A lone cysteine, the only one in its chain, sits near the end of a helix in today's target, a bacterial addiction module toxin of the RelE/StbE family. The site that stretches away from it mixes leucines with arginines and acidic side chains, and we are going to look at it through the mutants of a nanobody.

Here is the target: MSFALVTTQHFERRARKFLRKHPDLRQALRDTLDGLCRDPFQPKLKLHPLSGNLGGVQAVSVTYSYRVTLLVRVTEQEIVLLDIGTHDEVYR

And here is the starting nanobody: QLQLVESGGGLVQAGGSMRLSCAASRNFDFSFMGWHRQAPGKQRELVAKIISSGTIYADSVKGRFTISRDNTKNTVYLQMNSLKVEDTAVYYCAALDWDDFKTYWGQGTQVTVSS

A model of the two together, with the target as the first chain:
Amino acid sequence: MSFALVTTQHFERRARKFLRKHPDLRQALRDTLDGLCRDPFQPKLKLHPLSGNLGGVQAVSVTYSYRVTLLVRVTEQEIVLLDIGTHDEVYR
Amino acid sequence: QLQLVESGGGLVQAGGSMRLSCAASRNFDFSFMGWHRQAPGKQRELVAKIISSGTIYADSVKGRFTISRDNTKNTVYLQMNSLKVEDTAVYYCAALDWDDFKTYWGQGTQVTVSS
């Protein structure tokens, strides 16, 4: 089952800043978003809920150091992209 | 800002073919450009999408529809073959622009498949 990606204004700002700071990670981010479109549940993405978060927010790995946070809307076949950053920046 | 303009829709008999086009108003990364559709009384659904690792198709259109692109024209195409009445919908072009990370939508083009 494939998913559409939906952005938020917060994610848009954070992703632009992330790629400005880390232009070498553009391909890693593309691979992550491609993987989300194909199957967000595939093991390499390491999809998991944020600890202590009751809102259903989940995270996937871009690299060892960086995460994207998101909501999976299975009925709508959408993934809402929320934030990107280091573990500490997104797990607060 | 990116504008997406769909064309090519209309009326076609079941079993027929139709080609939709989606022209982008400027050069941009095509990695997440594709087609959705919304039939009367139904939720909008993904039809086909180009991603950097290849193409994605909804199960209901696999083998009948083909998405392709022409980078020199900033245009994505949807070739629809063996059309069924169930393919009747408004077809929307959508893209995620890698430069601003916004999702852009076209205004839609009606496809009507008559029996």

Every structure and outcome I describe is a computed prediction, with nothing measured at the bench. Residues are numbered sequentially along each chain, without an antibody numbering scheme.

At the start, the nanobody's CDR3 lays Trp98 and Phe101 against a patch that includes the target's Leu19 and Leu29. CDR1 reaches the target's Arg30, and CDR2 meets its Asp34, Arg38 and that cysteine, Cys37. Each mutation is made in the nanobody, on the best design so far, and judged against that design.

We begin in CDR3 with W98F. Binding-wise, this mutant is predicted to be greatly improved. Phenylalanine keeps the tryptophan's contacts with the target's Leu29, Arg30 and Leu33, and trades Leu19 for Arg26. Nearby, the binder's Asp99 gains a salt bridge to that same Arg26, and its Leu96 reaches the target's Leu5. The smaller ring may let the whole loop settle more closely. We carry W98F forward.

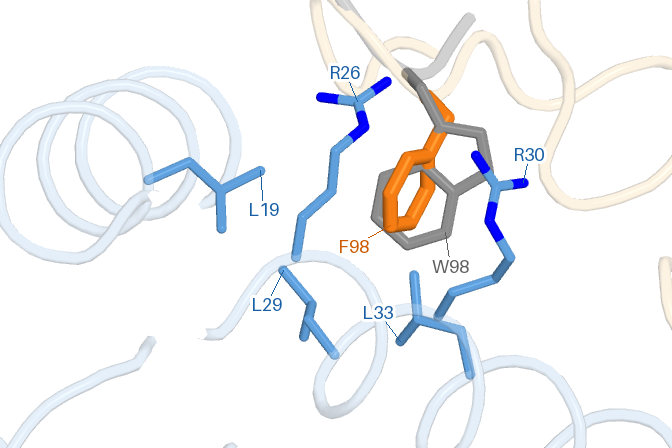
W98F, with the old side chain in gray, the new one in orange, and target residues Leu19, Arg26, Leu29, Arg30 and Leu33 in blue. These views use one predicted model apiece and draw its polar contacts as dashes; the description keeps to bonds found in a majority of the models.

Once F98Q is made, the modelled interaction with the target is weakened. Glutamine still lies against the target's Arg30 and has a backbone hydrogen bond with Arg26, but the contacts with Leu29 and Leu33 are gone. A polar amide is probably a poor cover for two leucines, and we keep Phe98.

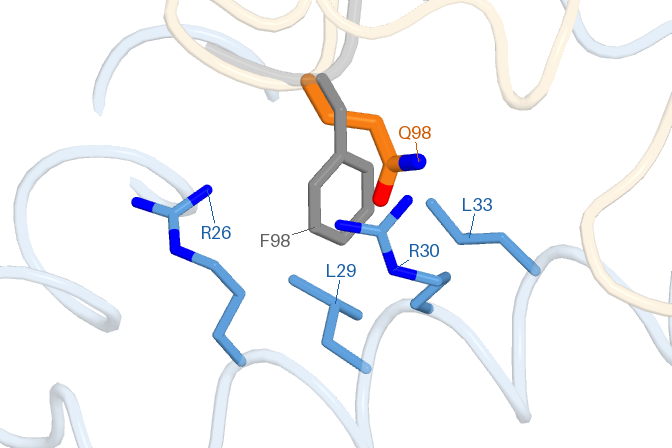
F98Q beside the target's Arg26, Leu29, Arg30 and Leu33.

Next door, D99N comes out with a neutral predicted effect on binding. The salt bridge to the target's Arg26 becomes a hydrogen bond, and the binder's Leu96 loses touch with the target's Thr7. An uncharged polar partner seems to serve this arginine about as well as a charged one. Asp99 stays.

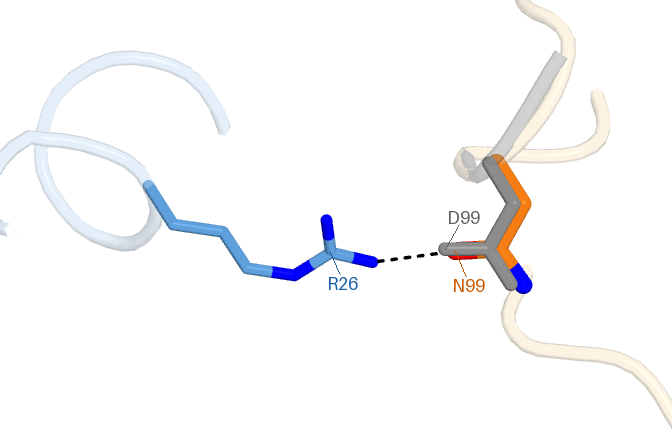
D99N and the target's Arg26.

In CDR2, the computed effect of I51Y on target engagement is a large reduction. Isoleucine rests against the target's Asp34, Cys37 and Arg38, whereas tyrosine touches only the cysteine. The binder's Ser53 also loses its hydrogen bonds to Asp34, and its Ile56 comes away from Arg38. I read this as a bulky ring pushing the loop off the helix. We stay with Ile51.

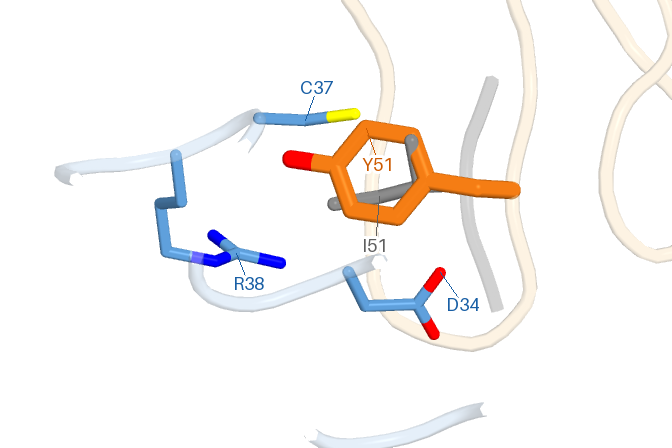
I51Y next to the target's Asp34, Cys37 and Arg38.

For K49Y, also in CDR2, predicted binding to the target is higher. The lysine only grazes the target's Phe3, Ala4 and Cys37, while tyrosine settles onto Ala4 in the target's first strand. The binder's Ile51 gives up Cys37 and its Ile56 gives up the target's Ser2, but a ring seated on a small nonpolar side chain is apparently worth more. K49Y joins W98F in the best design so far.

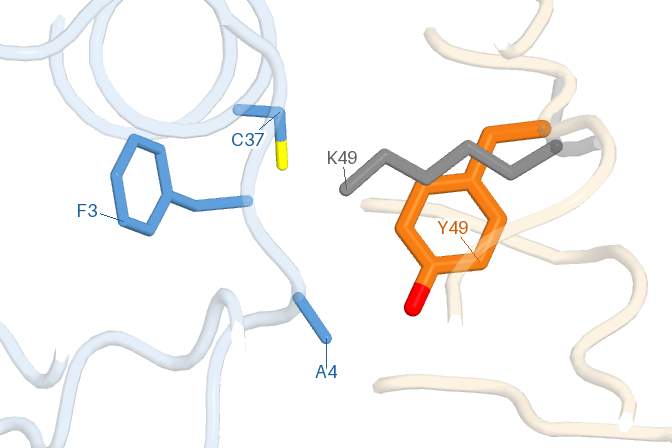
K49Y with the target's Phe3, Ala4 and Cys37.

Further along CDR2 comes I56H, and in binding terms this mutant is predicted to be impaired. Histidine hydrogen-bonds to the target's Ser2 and Arg38 but leaves Cys37, which the isoleucine covers. Its neighbors shift too: the binder's Tyr49 moves from the target's Ala4 toward Ser2 and Cys37, and its Ser53 loses a backbone hydrogen bond with Asp34. The new polar bonds may not repay that rearrangement, and Ile56 remains.

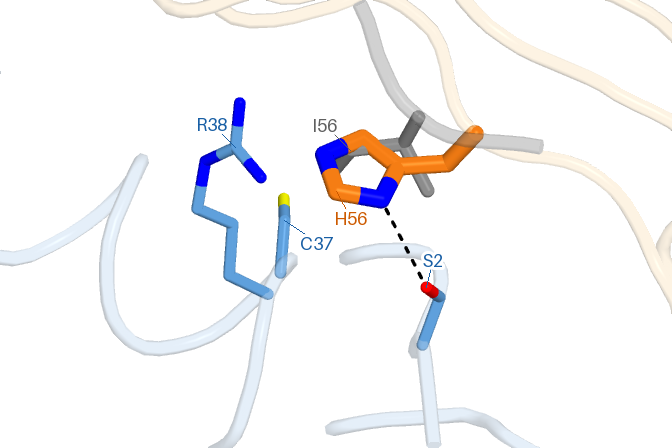
I56H among the target's Ser2, Cys37 and Arg38.

Back in CDR3, once F98K is made, the interaction is expected to suffer. Lysine loses the ring's packing against the target's Arg26, Leu29 and Leu33. It keeps contact with Arg30, including a backbone hydrogen bond, but brings a positive charge close to that arginine. As with glutamine, the uncovered leucines are a likely cost, here perhaps with repulsion on top. Phe98 is retained.

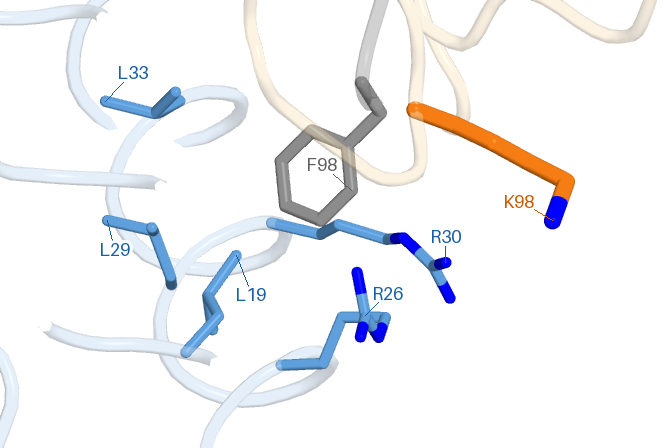
F98K facing the target's Leu19, Arg26, Leu29, Arg30 and Leu33.

In the same loop, L96Y registers as strongly unfavorable for predicted binding. Leucine touches the target's Leu5 and Thr7, and tyrosine keeps both while adding Leu33 and Leu81. CDR1 gains some contacts as well, although its Phe30 loses a backbone hydrogen bond with the target's Arg30. These contacts do not explain so large a drop, so notice that touching more of the target is no guarantee. We keep Leu96.

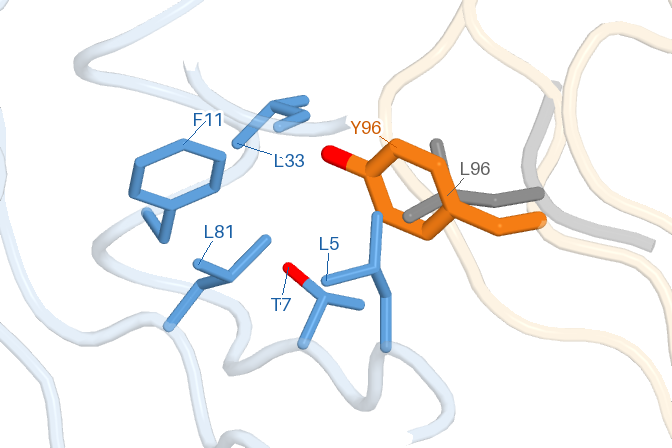
L96Y with the target's Leu5, Thr7, Phe11, Leu33 and Leu81.

Still in CDR3, D100Y leaves modelled target engagement comparable to that of the best design so far. Aspartate has a backbone hydrogen bond with the target's Arg16, and tyrosine leans on that arginine instead. With small gains and losses elsewhere, this looks like an even exchange, and Asp100 stays.

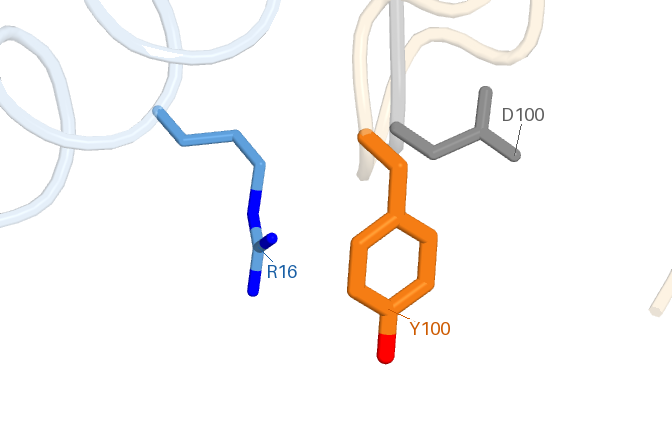
D100Y and the target's Arg16.

For S31V, in CDR1, computed binding goes up. Serine hardly reaches the target's Leu5, Leu33 and Asp34, whereas valine sits against Leu33. The binder's Phe98 shifts from that leucine to the target's Leu19, and its Lys102 gains a salt bridge with the target's Glu12, while also nearing the like-charged Arg16. Giving Leu33 a nonpolar partner in CDR1 plausibly lets the two loops cover the patch better together. We carry S31V forward with W98F and K49Y.

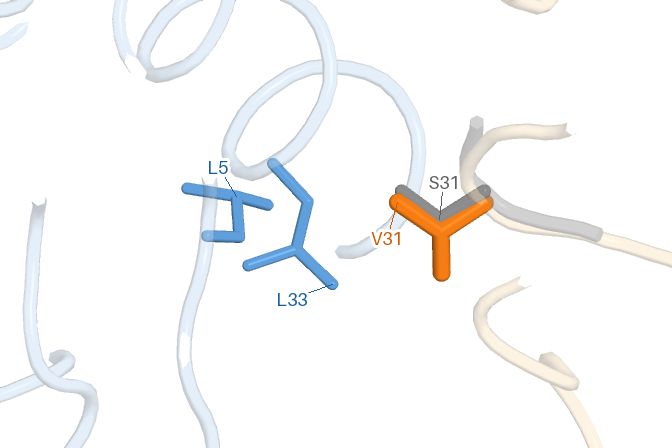
S31V beside the target's Leu5 and Leu33.

Now take I56H on this new background. Binding-wise, the mutant is predicted to be severely impaired. Histidine again hydrogen-bonds to the target's Ser2 and lets go of Cys37, this time without a hydrogen bond to Arg38. Once more the binder's Tyr49 leaves the target's Ala4, which suggests that a ring at position 56 disturbs how CDR2 sits. We keep the isoleucine.

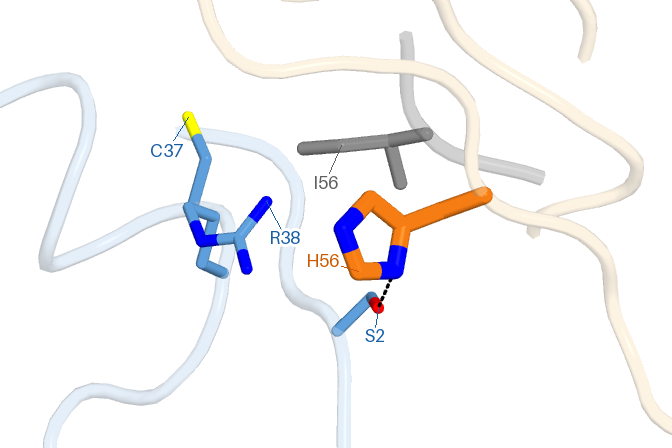
I56H with the target's Ser2, Cys37 and Arg38.

Once L96Y is made with Val31 present, the predicted interaction is undermined. Tyrosine keeps the target's Thr7 and reaches Leu81 but loses Leu5. The binder's Tyr49 and Phe98 also lose the target's Cys37 and Leu19, respectively, though other contacts form. Taking both backgrounds together, tyrosine may simply be too large here. Leu96 remains.

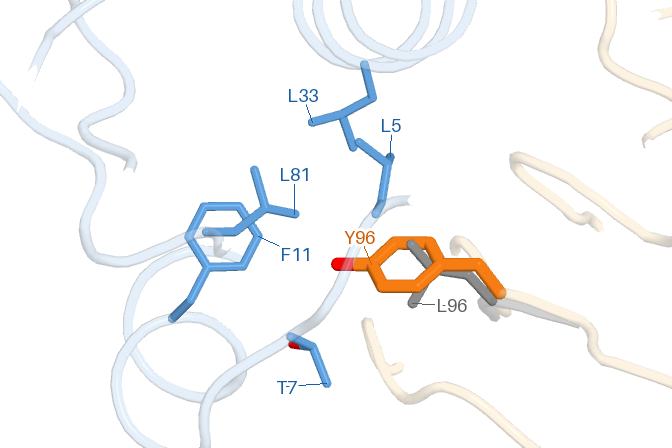
L96Y near the target's Leu5, Thr7, Phe11, Leu33 and Leu81.

In CDR2, G54E comes out as unfavorable for modelled binding. Glycine only skims the target's Arg38, and glutamate lies against it without forming a salt bridge. Meanwhile the binder's Ser52 and Ser53 both lose backbone hydrogen bonds with the target's Asp34. Glycine probably allows a turn that positions those serines, and it stays.

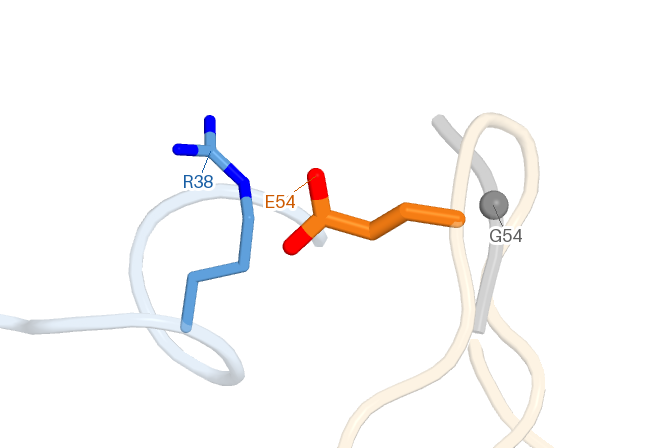
G54E and the target's Arg38.

The effect of I56T on target engagement is predicted to be negligible. Threonine keeps the target's Arg38 and drops Cys37, while the binder's framework Leu46 picks up the target's Ser2. So losing the cysteine contact is unlikely to explain the histidine results by itself, and a compact, branched shape may matter more. We continue with Ile56.

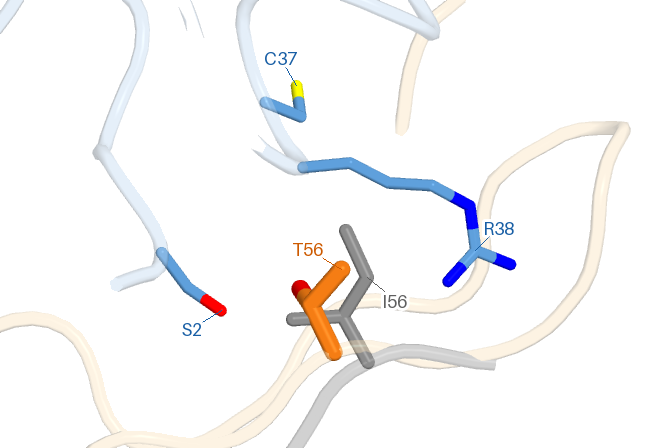
I56T beside the target's Ser2, Cys37 and Arg38.

For I51L, expected binding holds steady. Leucine keeps the isoleucine's contact with the target's Asp34 and adds Cys37, while the binder's Ser52 and Phe98 lose the target's Arg30 and Leu19, respectively. Set beside tyrosine, this suggests room for an aliphatic side chain of about this size. Ile51 is kept.

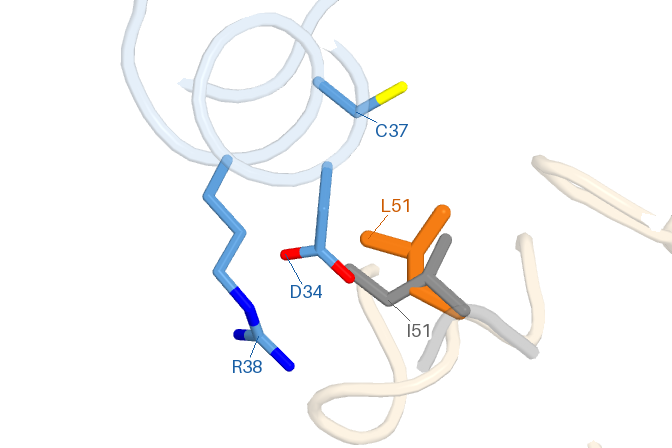
I51L with the target's Asp34, Cys37 and Arg38.

As for binding in the CDR2 mutant Y57E, the prediction is essentially unchanged. Tyrosine and glutamate alike scarcely brush the target's Ser2, which is presumably why so different a side chain matters so little. Tyr57 stays.

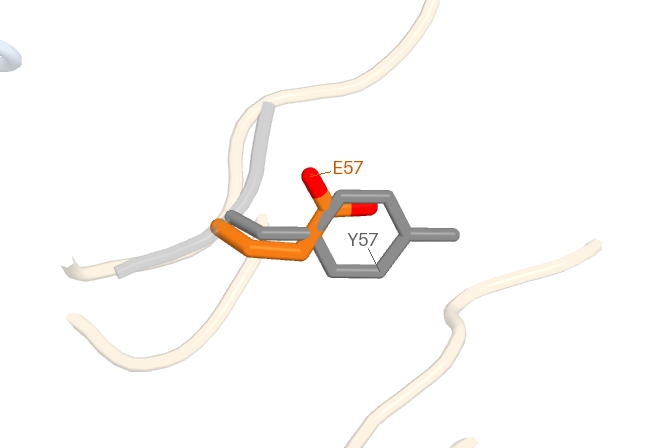
Y57E, with no target residue close enough to be drawn.

The best design overall therefore carries S31V, K49Y and W98F. Its interface is modelled with confidence, and it is predicted to bind far better than the starting nanobody.

Here is its sequence: QLQLVESGGGLVQAGGSMRLSCAASRNFDFVFMGWHRQAPGKQRELVAYIISSGTIYADSVKGRFTISRDNTKNTVYLQMNSLKVEDTAVYYCAALDFDDFKTYWGQGTQVTVSS

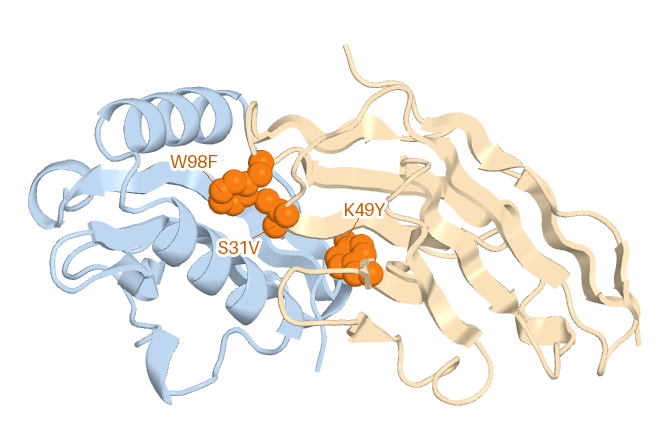
The whole final complex, with the target in pale blue, the binder in pale orange and the side chains that differ from the start as orange spheres.

So what does this target want from a binder? The predictions favor well-fitted nonpolar cover for its Leu19, Leu29 and Leu33, with phenylalanine at binder position 98 and valine at 31. The binder's Phe101 lies across the adjoining surface, though no mutant tests it. On the target's first strand, they favor the binder's Leu96 against Leu5 and its Tyr49 against Ala4.

Around that core, the target's charged residues have polar partners. The binder's Asp29 pairs with Arg26 and Arg30, aspartate or asparagine at 99 serves Arg26, and the CDR2 serines hold Asp34 and Arg38. That loop fares best with glycine at 54, isoleucine or leucine at 51, and isoleucine or threonine at 56, while positions 57 and 100 each tolerate the one replacement tried.

The predictions steer us away from tryptophan, glutamine or lysine at 98, tyrosine at 51 or 96, histidine at 56 and glutamate at 54. They favor side chains just large enough to cover the nonpolar surface while leaving CDR2's hydrogen bonds to the target's Asp34 in place.